# Replacements in a minibinder against a Symmachiella protein

The target was a putative restriction endonuclease domain-containing protein from Symmachiella, possibly just one domain of it.

Target sequence: MATTILITAEEYLLQAESDRPTELVKGVIYTMNPPGFRHGQICSRIAFLLQGFLEENPTGTVVCNDSGVITQRNPDTVRGADVAYYSYQTVPRGQAPEGYPPGPPDIVFEVLSPNDQVANIKQKTSEYLRVGVAVVCVVDDRQRSITTYRARDQTDVLDETDELTFPNEMPGFVVPVAKIFA

Starting binder: MTFEEKLLILIKDYAEELEWMISNGGASEEKIEEVIQSMIQTVARHIERYIERQEEEEEEEER

All structures and changes in binding described here were predicted by computer, not measured in the lab.

## M1→D + I9→T

In the starting binder, the first baseline, M1 lay against the target's D159 and hydrogen-bonded to it through the backbone. I9, in the first helix, rested on target Q143 and V157.

Together, these replacements yielded a far looser predicted binder, with no reliable placement on the target. D1 may have been repelled by D159, and the smaller, polar T9 may have covered V157 poorly.

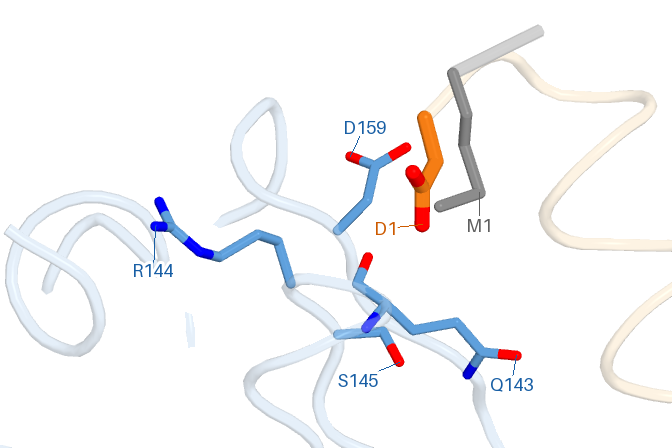
M1→D, laid onto the baseline pose near target Q143, R144, S145 and D159, with the old side chain gray, the new one orange and target residues blue. Only one of the repeated predictions is pictured each time, with dashes for its possible hydrogen bonds; the text follows the consensus of the predictions, so the two can differ.

## E16→R + E17→D

These neighbors in the binder's first helix faced a target helix, with E16 touching V118 and E17 touching K122.

Predicted affinity fell sharply, and the complex could not be modelled with confidence. R16 brought positive charge near K122, while aspartate is shorter than glutamate and less comfortable in a helix. Either could have contributed.

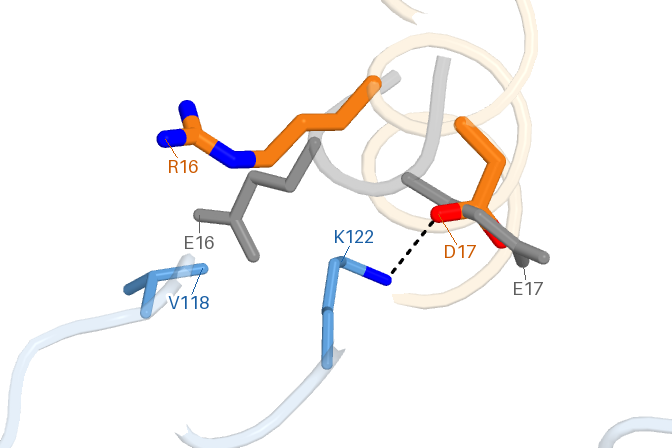
E16→R + E17→D beside target V118 and K122.

## M1→W + D13→S

Binder M1 touched target D159. D13 formed a salt bridge and a backbone hydrogen bond with target K122, and also pressed against Y149 and hydrogen-bonded to it.

The computed call was much worse, without a dependable pose. Serine lacks the charge for a salt bridge, which seems the likelier cause, although the bulky W1 was not tested separately.

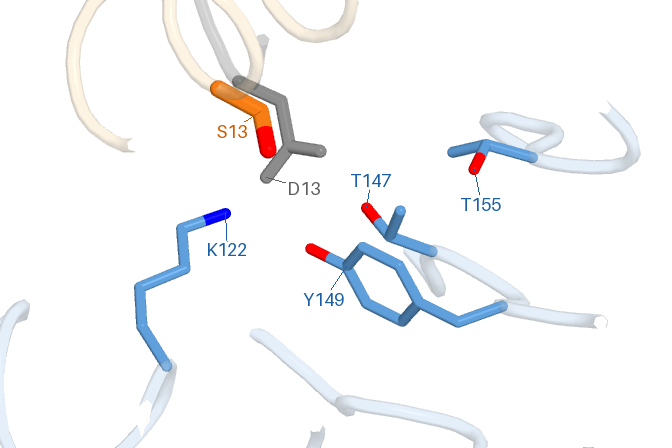
D13→S, laid onto the baseline pose, with target K122, T147, Y149 and T155.

## L10→V + D13→M + E16→H

Along the binder's first helix, L10 sat on the target strand at T155 and V157, D13 linked K122 and Y149, and E16 touched V118.

This design was predicted to bind far more loosely and had no trustworthy pose. Methionine could not supply the charge of D13, and valine may have been too short to reach the strand. The share of each replacement remained unknown.

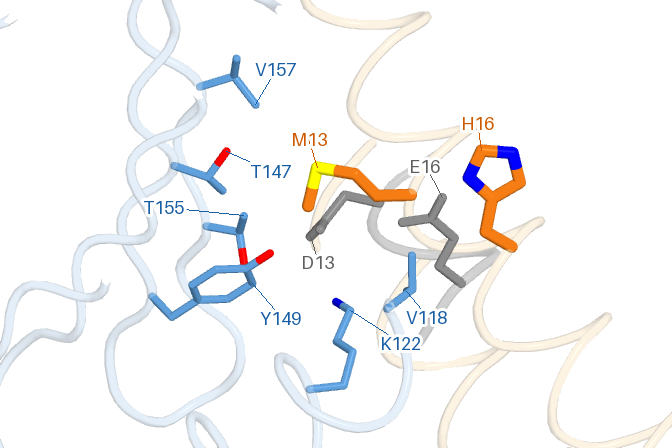
D13→M and E16→H among target V118, K122, T147, Y149, T155 and V157.

## S38→K + Q41→T

In the binder's second helix, S38 sat against the target loop residue D153 and hydrogen-bonded to it. Q41 only grazed that aspartate.

Expected affinity dropped steeply, and no convincing complex emerged. Lysine beside aspartate looks attractive by charge, but position 38 may have lacked room for it. T41, branched close to the backbone, could also have weakened the helix.

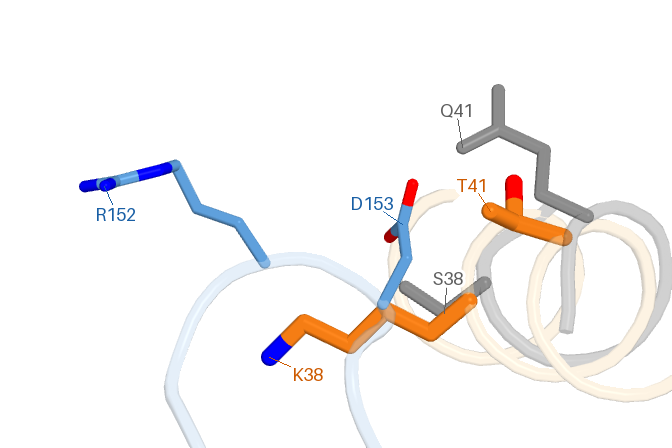
S38→K + Q41→T, laid onto the baseline pose beside target R152 and D153.

## R45→Y

R45, in the binder's second helix, formed a salt bridge with target D156 and a hydrogen bond to the backbone of D153.

The prediction for this single replacement was far worse, with the binder's placement uncertain. Tyrosine can donate a hydrogen bond but carries no positive charge, so the result suggested that the pairing with D156 mattered.

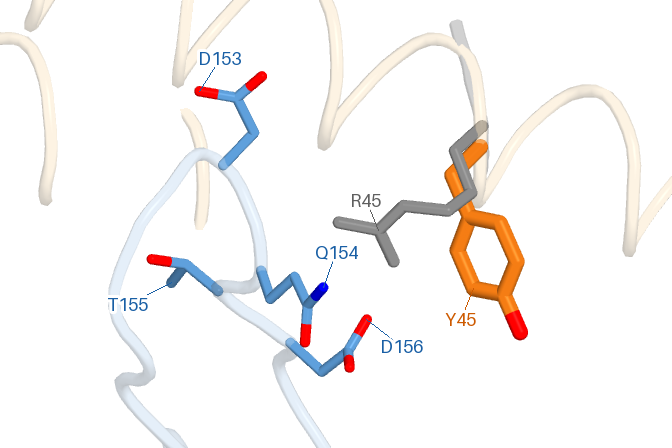
R45→Y, laid onto the baseline pose, with target D153, Q154, T155 and D156.

## K6→Q + D13→Y + Y14→A

Binder K6 lay across target V157 and formed salt bridges with D159 and D162. D13 engaged K122 and Y149, while Y14 touched T155 and hydrogen-bonded to it.

The combination gave a much weaker predicted binder that found no reliable pose. It removed two complementary charges and an aromatic ring at once, probably stripping the first helix of several anchors.

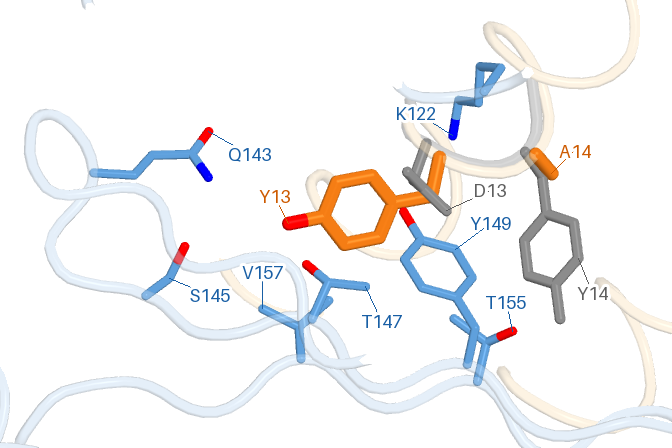
D13→Y and Y14→A with target K122, Q143, S145, T147, Y149, T155 and V157.

## G26→E

G26 lay in the loop between the binder's helices and had no consistent contact with the target.

Predicted affinity rose, and this design became the baseline. E26 made no lasting contact either. Elsewhere, binder E17 gained a salt bridge with target R152, both E17 and V35 settled against that arginine, and Y14 lost its hydrogen bond to T155. The effect was presumably indirect, perhaps because replacing flexible glycine changed how the loop positioned the helices.

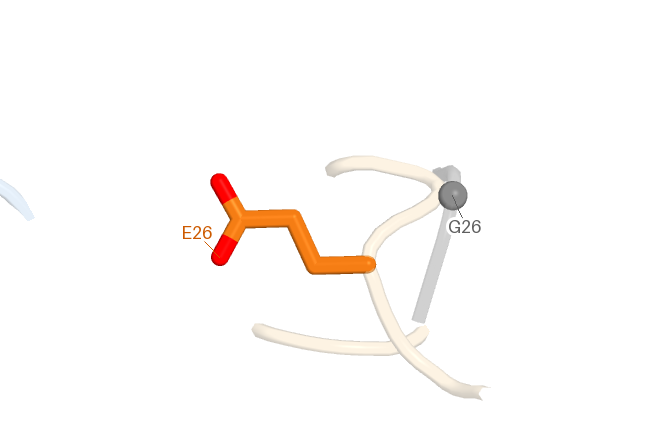
G26→E, with no target residue close enough to be drawn.

## E17→T + T42→N + R49→Q

In the new baseline, binder E17 paired with target R152, T42 hydrogen-bonded to the backbone of D153, and R49 just brushed D156.

The computed verdict was better, and all three replacements were carried forward. T17 hydrogen-bonded to target K122, N42 lay against Q154, and Q49 had no regular partner. Binder Y14 gained hydrogen bonds to the backbone of D153 and T155 in place of one to R152, whose backbone now bonded to binder S38. The M1 hydrogen bond and the V35 contact disappeared.

The new polar contacts may have seated the helices better, outweighing the lost salt bridge, but no single replacement could be credited.

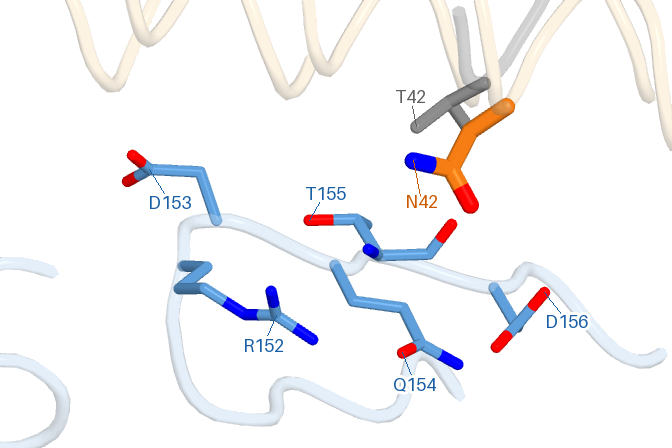
T42→N with target R152, D153, Q154, T155 and D156.

## W20→F

Binder W20 spread across target A119, K122, Q123 and S126, and hydrogen-bonded to the backbone of A119.

Phenylalanine yielded a binder predicted to be about equivalent to the baseline, so W20 stayed. F20 touched only K122 and Q123 and, lacking a ring nitrogen, lost the hydrogen bond. A smaller aromatic ring apparently sufficed against this helix.

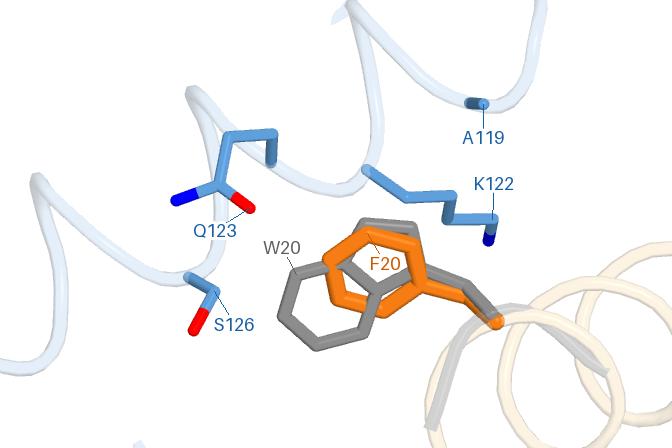
W20→F against target A119, K122, Q123 and S126.

## K6→M + R45→L

In the baseline, binder K6 rested on target V157 and D159 and formed a salt bridge with D162. R45 paired with D156.

Modelled affinity plunged, and no pose was dependable. Both new side chains offered hydrocarbon where the target presented negative charge. This agreed with R45→Y, though it left the importance of K6 alone unsettled.

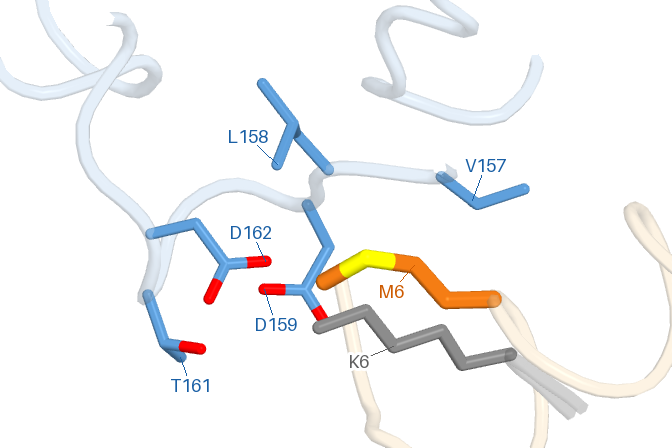
K6→M, laid onto the baseline pose, with target V157, L158, D159, T161 and D162.

## K31→R + S38→A

In the binder's second helix, K31 had no persistent target contact. S38 touched target D153 and hydrogen-bonded to the backbone of R152.

The prediction came out better, and the pair entered the baseline. R31 formed a salt bridge with D153, while A38 still touched that residue despite having no hydroxyl. Arginine's reach and broad charged tip may have secured the loop, and alanine is both compact and favorable in helices. Their contributions were not separated.

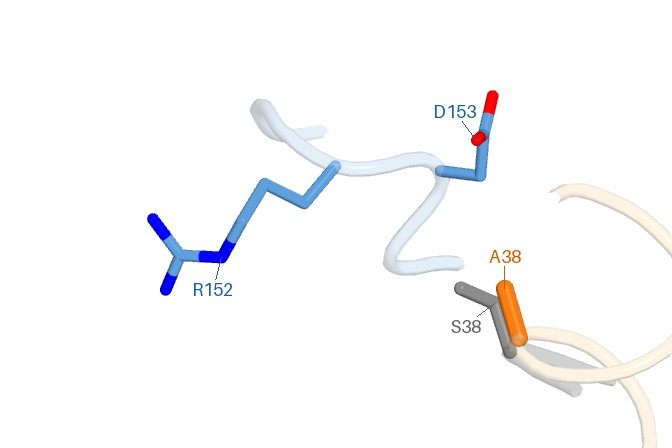
S38→A beside target R152 and D153.

## Y14→S + R31→K + A38→I

Binder Y14 lay on target T155 and hydrogen-bonded to the backbone of D153 and T155. R31 paired with D153, which A38 also touched.

These replacements produced a far looser predicted binder, and the baseline stood. S14 and K31 had no stable contacts, while I38 still touched D153. Binder K6 left V157, and H46 lost its hold on D156 and the V157 backbone. New hydrogen bonds from binder M1 to D159 and from N42 to the T155 backbone did not compensate. Losing the tyrosine and the salt bridge probably hurt, and isoleucine may have crowded the loop.

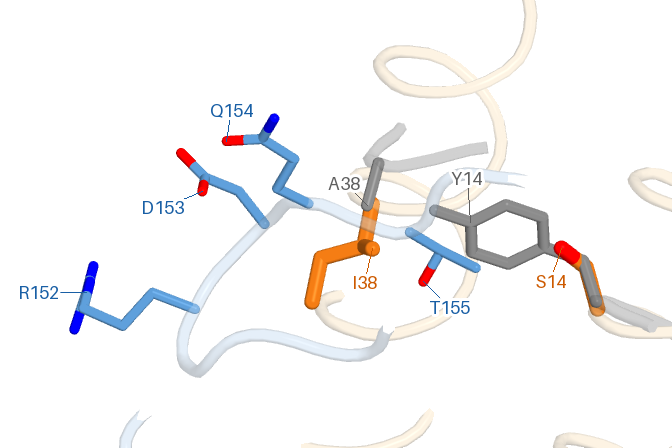
Y14→S and A38→I with target R152, D153, Q154 and T155.

## L10→Y + E26→Y + R45→Y

Binder L10 covered target T155 and V157, E26 made only glancing contact with R130, and R45 paired with D156.

Expected affinity was sharply down, so the design was set aside. Y10 kept the leucine's contacts and added a hydrogen bond to the T155 backbone, Y26 grazed Q123, and Y45 found no lasting partner. Binder Y14 and H46 lost hydrogen bonds to the backbone of T155 and V157, respectively, and N42 left Q154. Since R45→Y had been damaging alone, it may explain the drop without help from the other tyrosines.

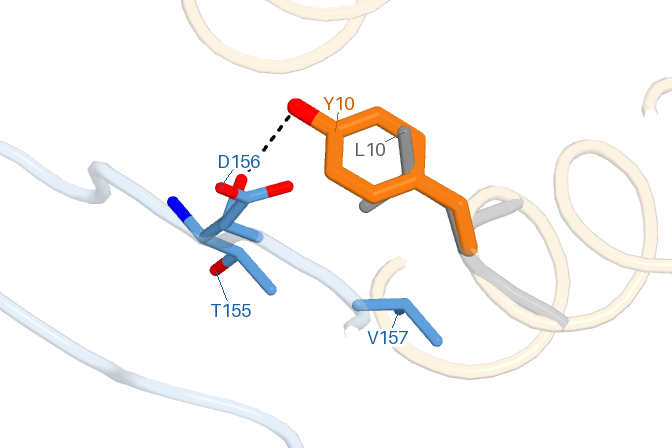
L10→Y with target T155, D156 and V157.

## E26→A

E26, in the binder's loop, lay just within reach of target R130.

The computed call was no real difference, and E26 was retained. A26 had no consistent target contact. This suggested that the earlier gain owed more to removing glycine than to adding negative charge.

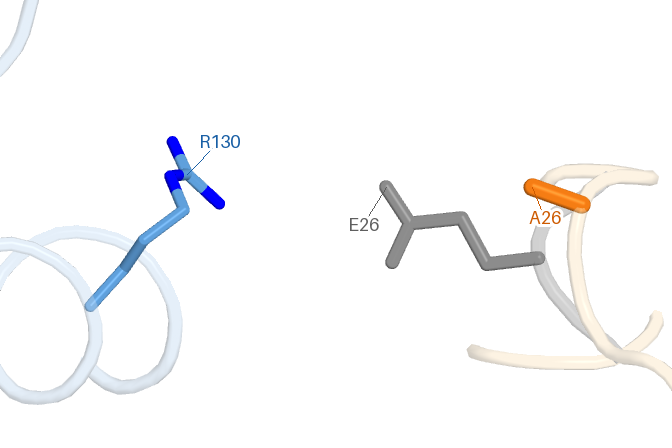
E26→A near target R130.

## The final design and what the target wants

The best design carried E17→T + G26→E + K31→R + S38→A + T42→N + R49→Q. It was predicted to bind far better than the starting binder, with a confidently modelled interface.

Final binder: MTFEEKLLILIKDYAETLEWMISNGEASEERIEEVIQAMIQNVARHIEQYIERQEEEEEEEER

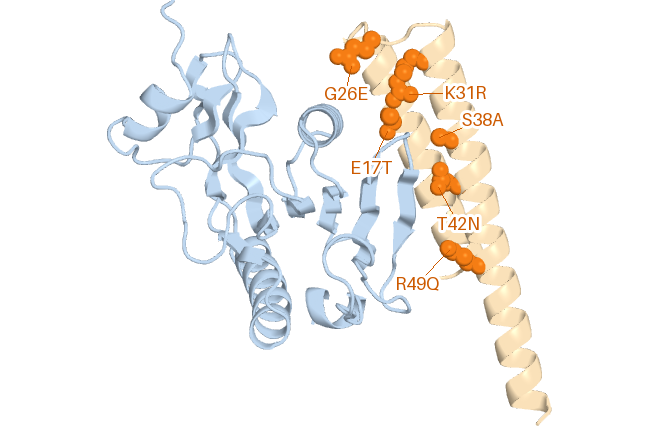
The final complex, with the target pale blue, the binder pale orange and the replaced side chains as orange spheres.

The predictions favored positive binder side chains facing the target's aspartates: R45 at D156, R31 at D153, and K6 at D159 and D162. Binder R53 also reached D162, though it was never varied. Only R45 was tested alone. In the opposite pairing, binder D13 met target K122 and Y149, and every design that replaced it fared much worse, always alongside other changes.

Around these charges, the favored binder laid hydrophobic I9 and L10 on the target's V157 patch and used Y14 and H46 to hydrogen-bond to the target backbone. An aromatic ring at binder position 20, tryptophan or phenylalanine, covered the target helix. Small A38 suited the D153 loop, neutral polar side chains served at 17 and 42, and either glutamate or alanine served in place of glycine at 26.

The predictions argued against neutralizing R45 and, less conclusively, against removing the charge of K6 or D13, shrinking Y14, or putting a large side chain at binder position 38.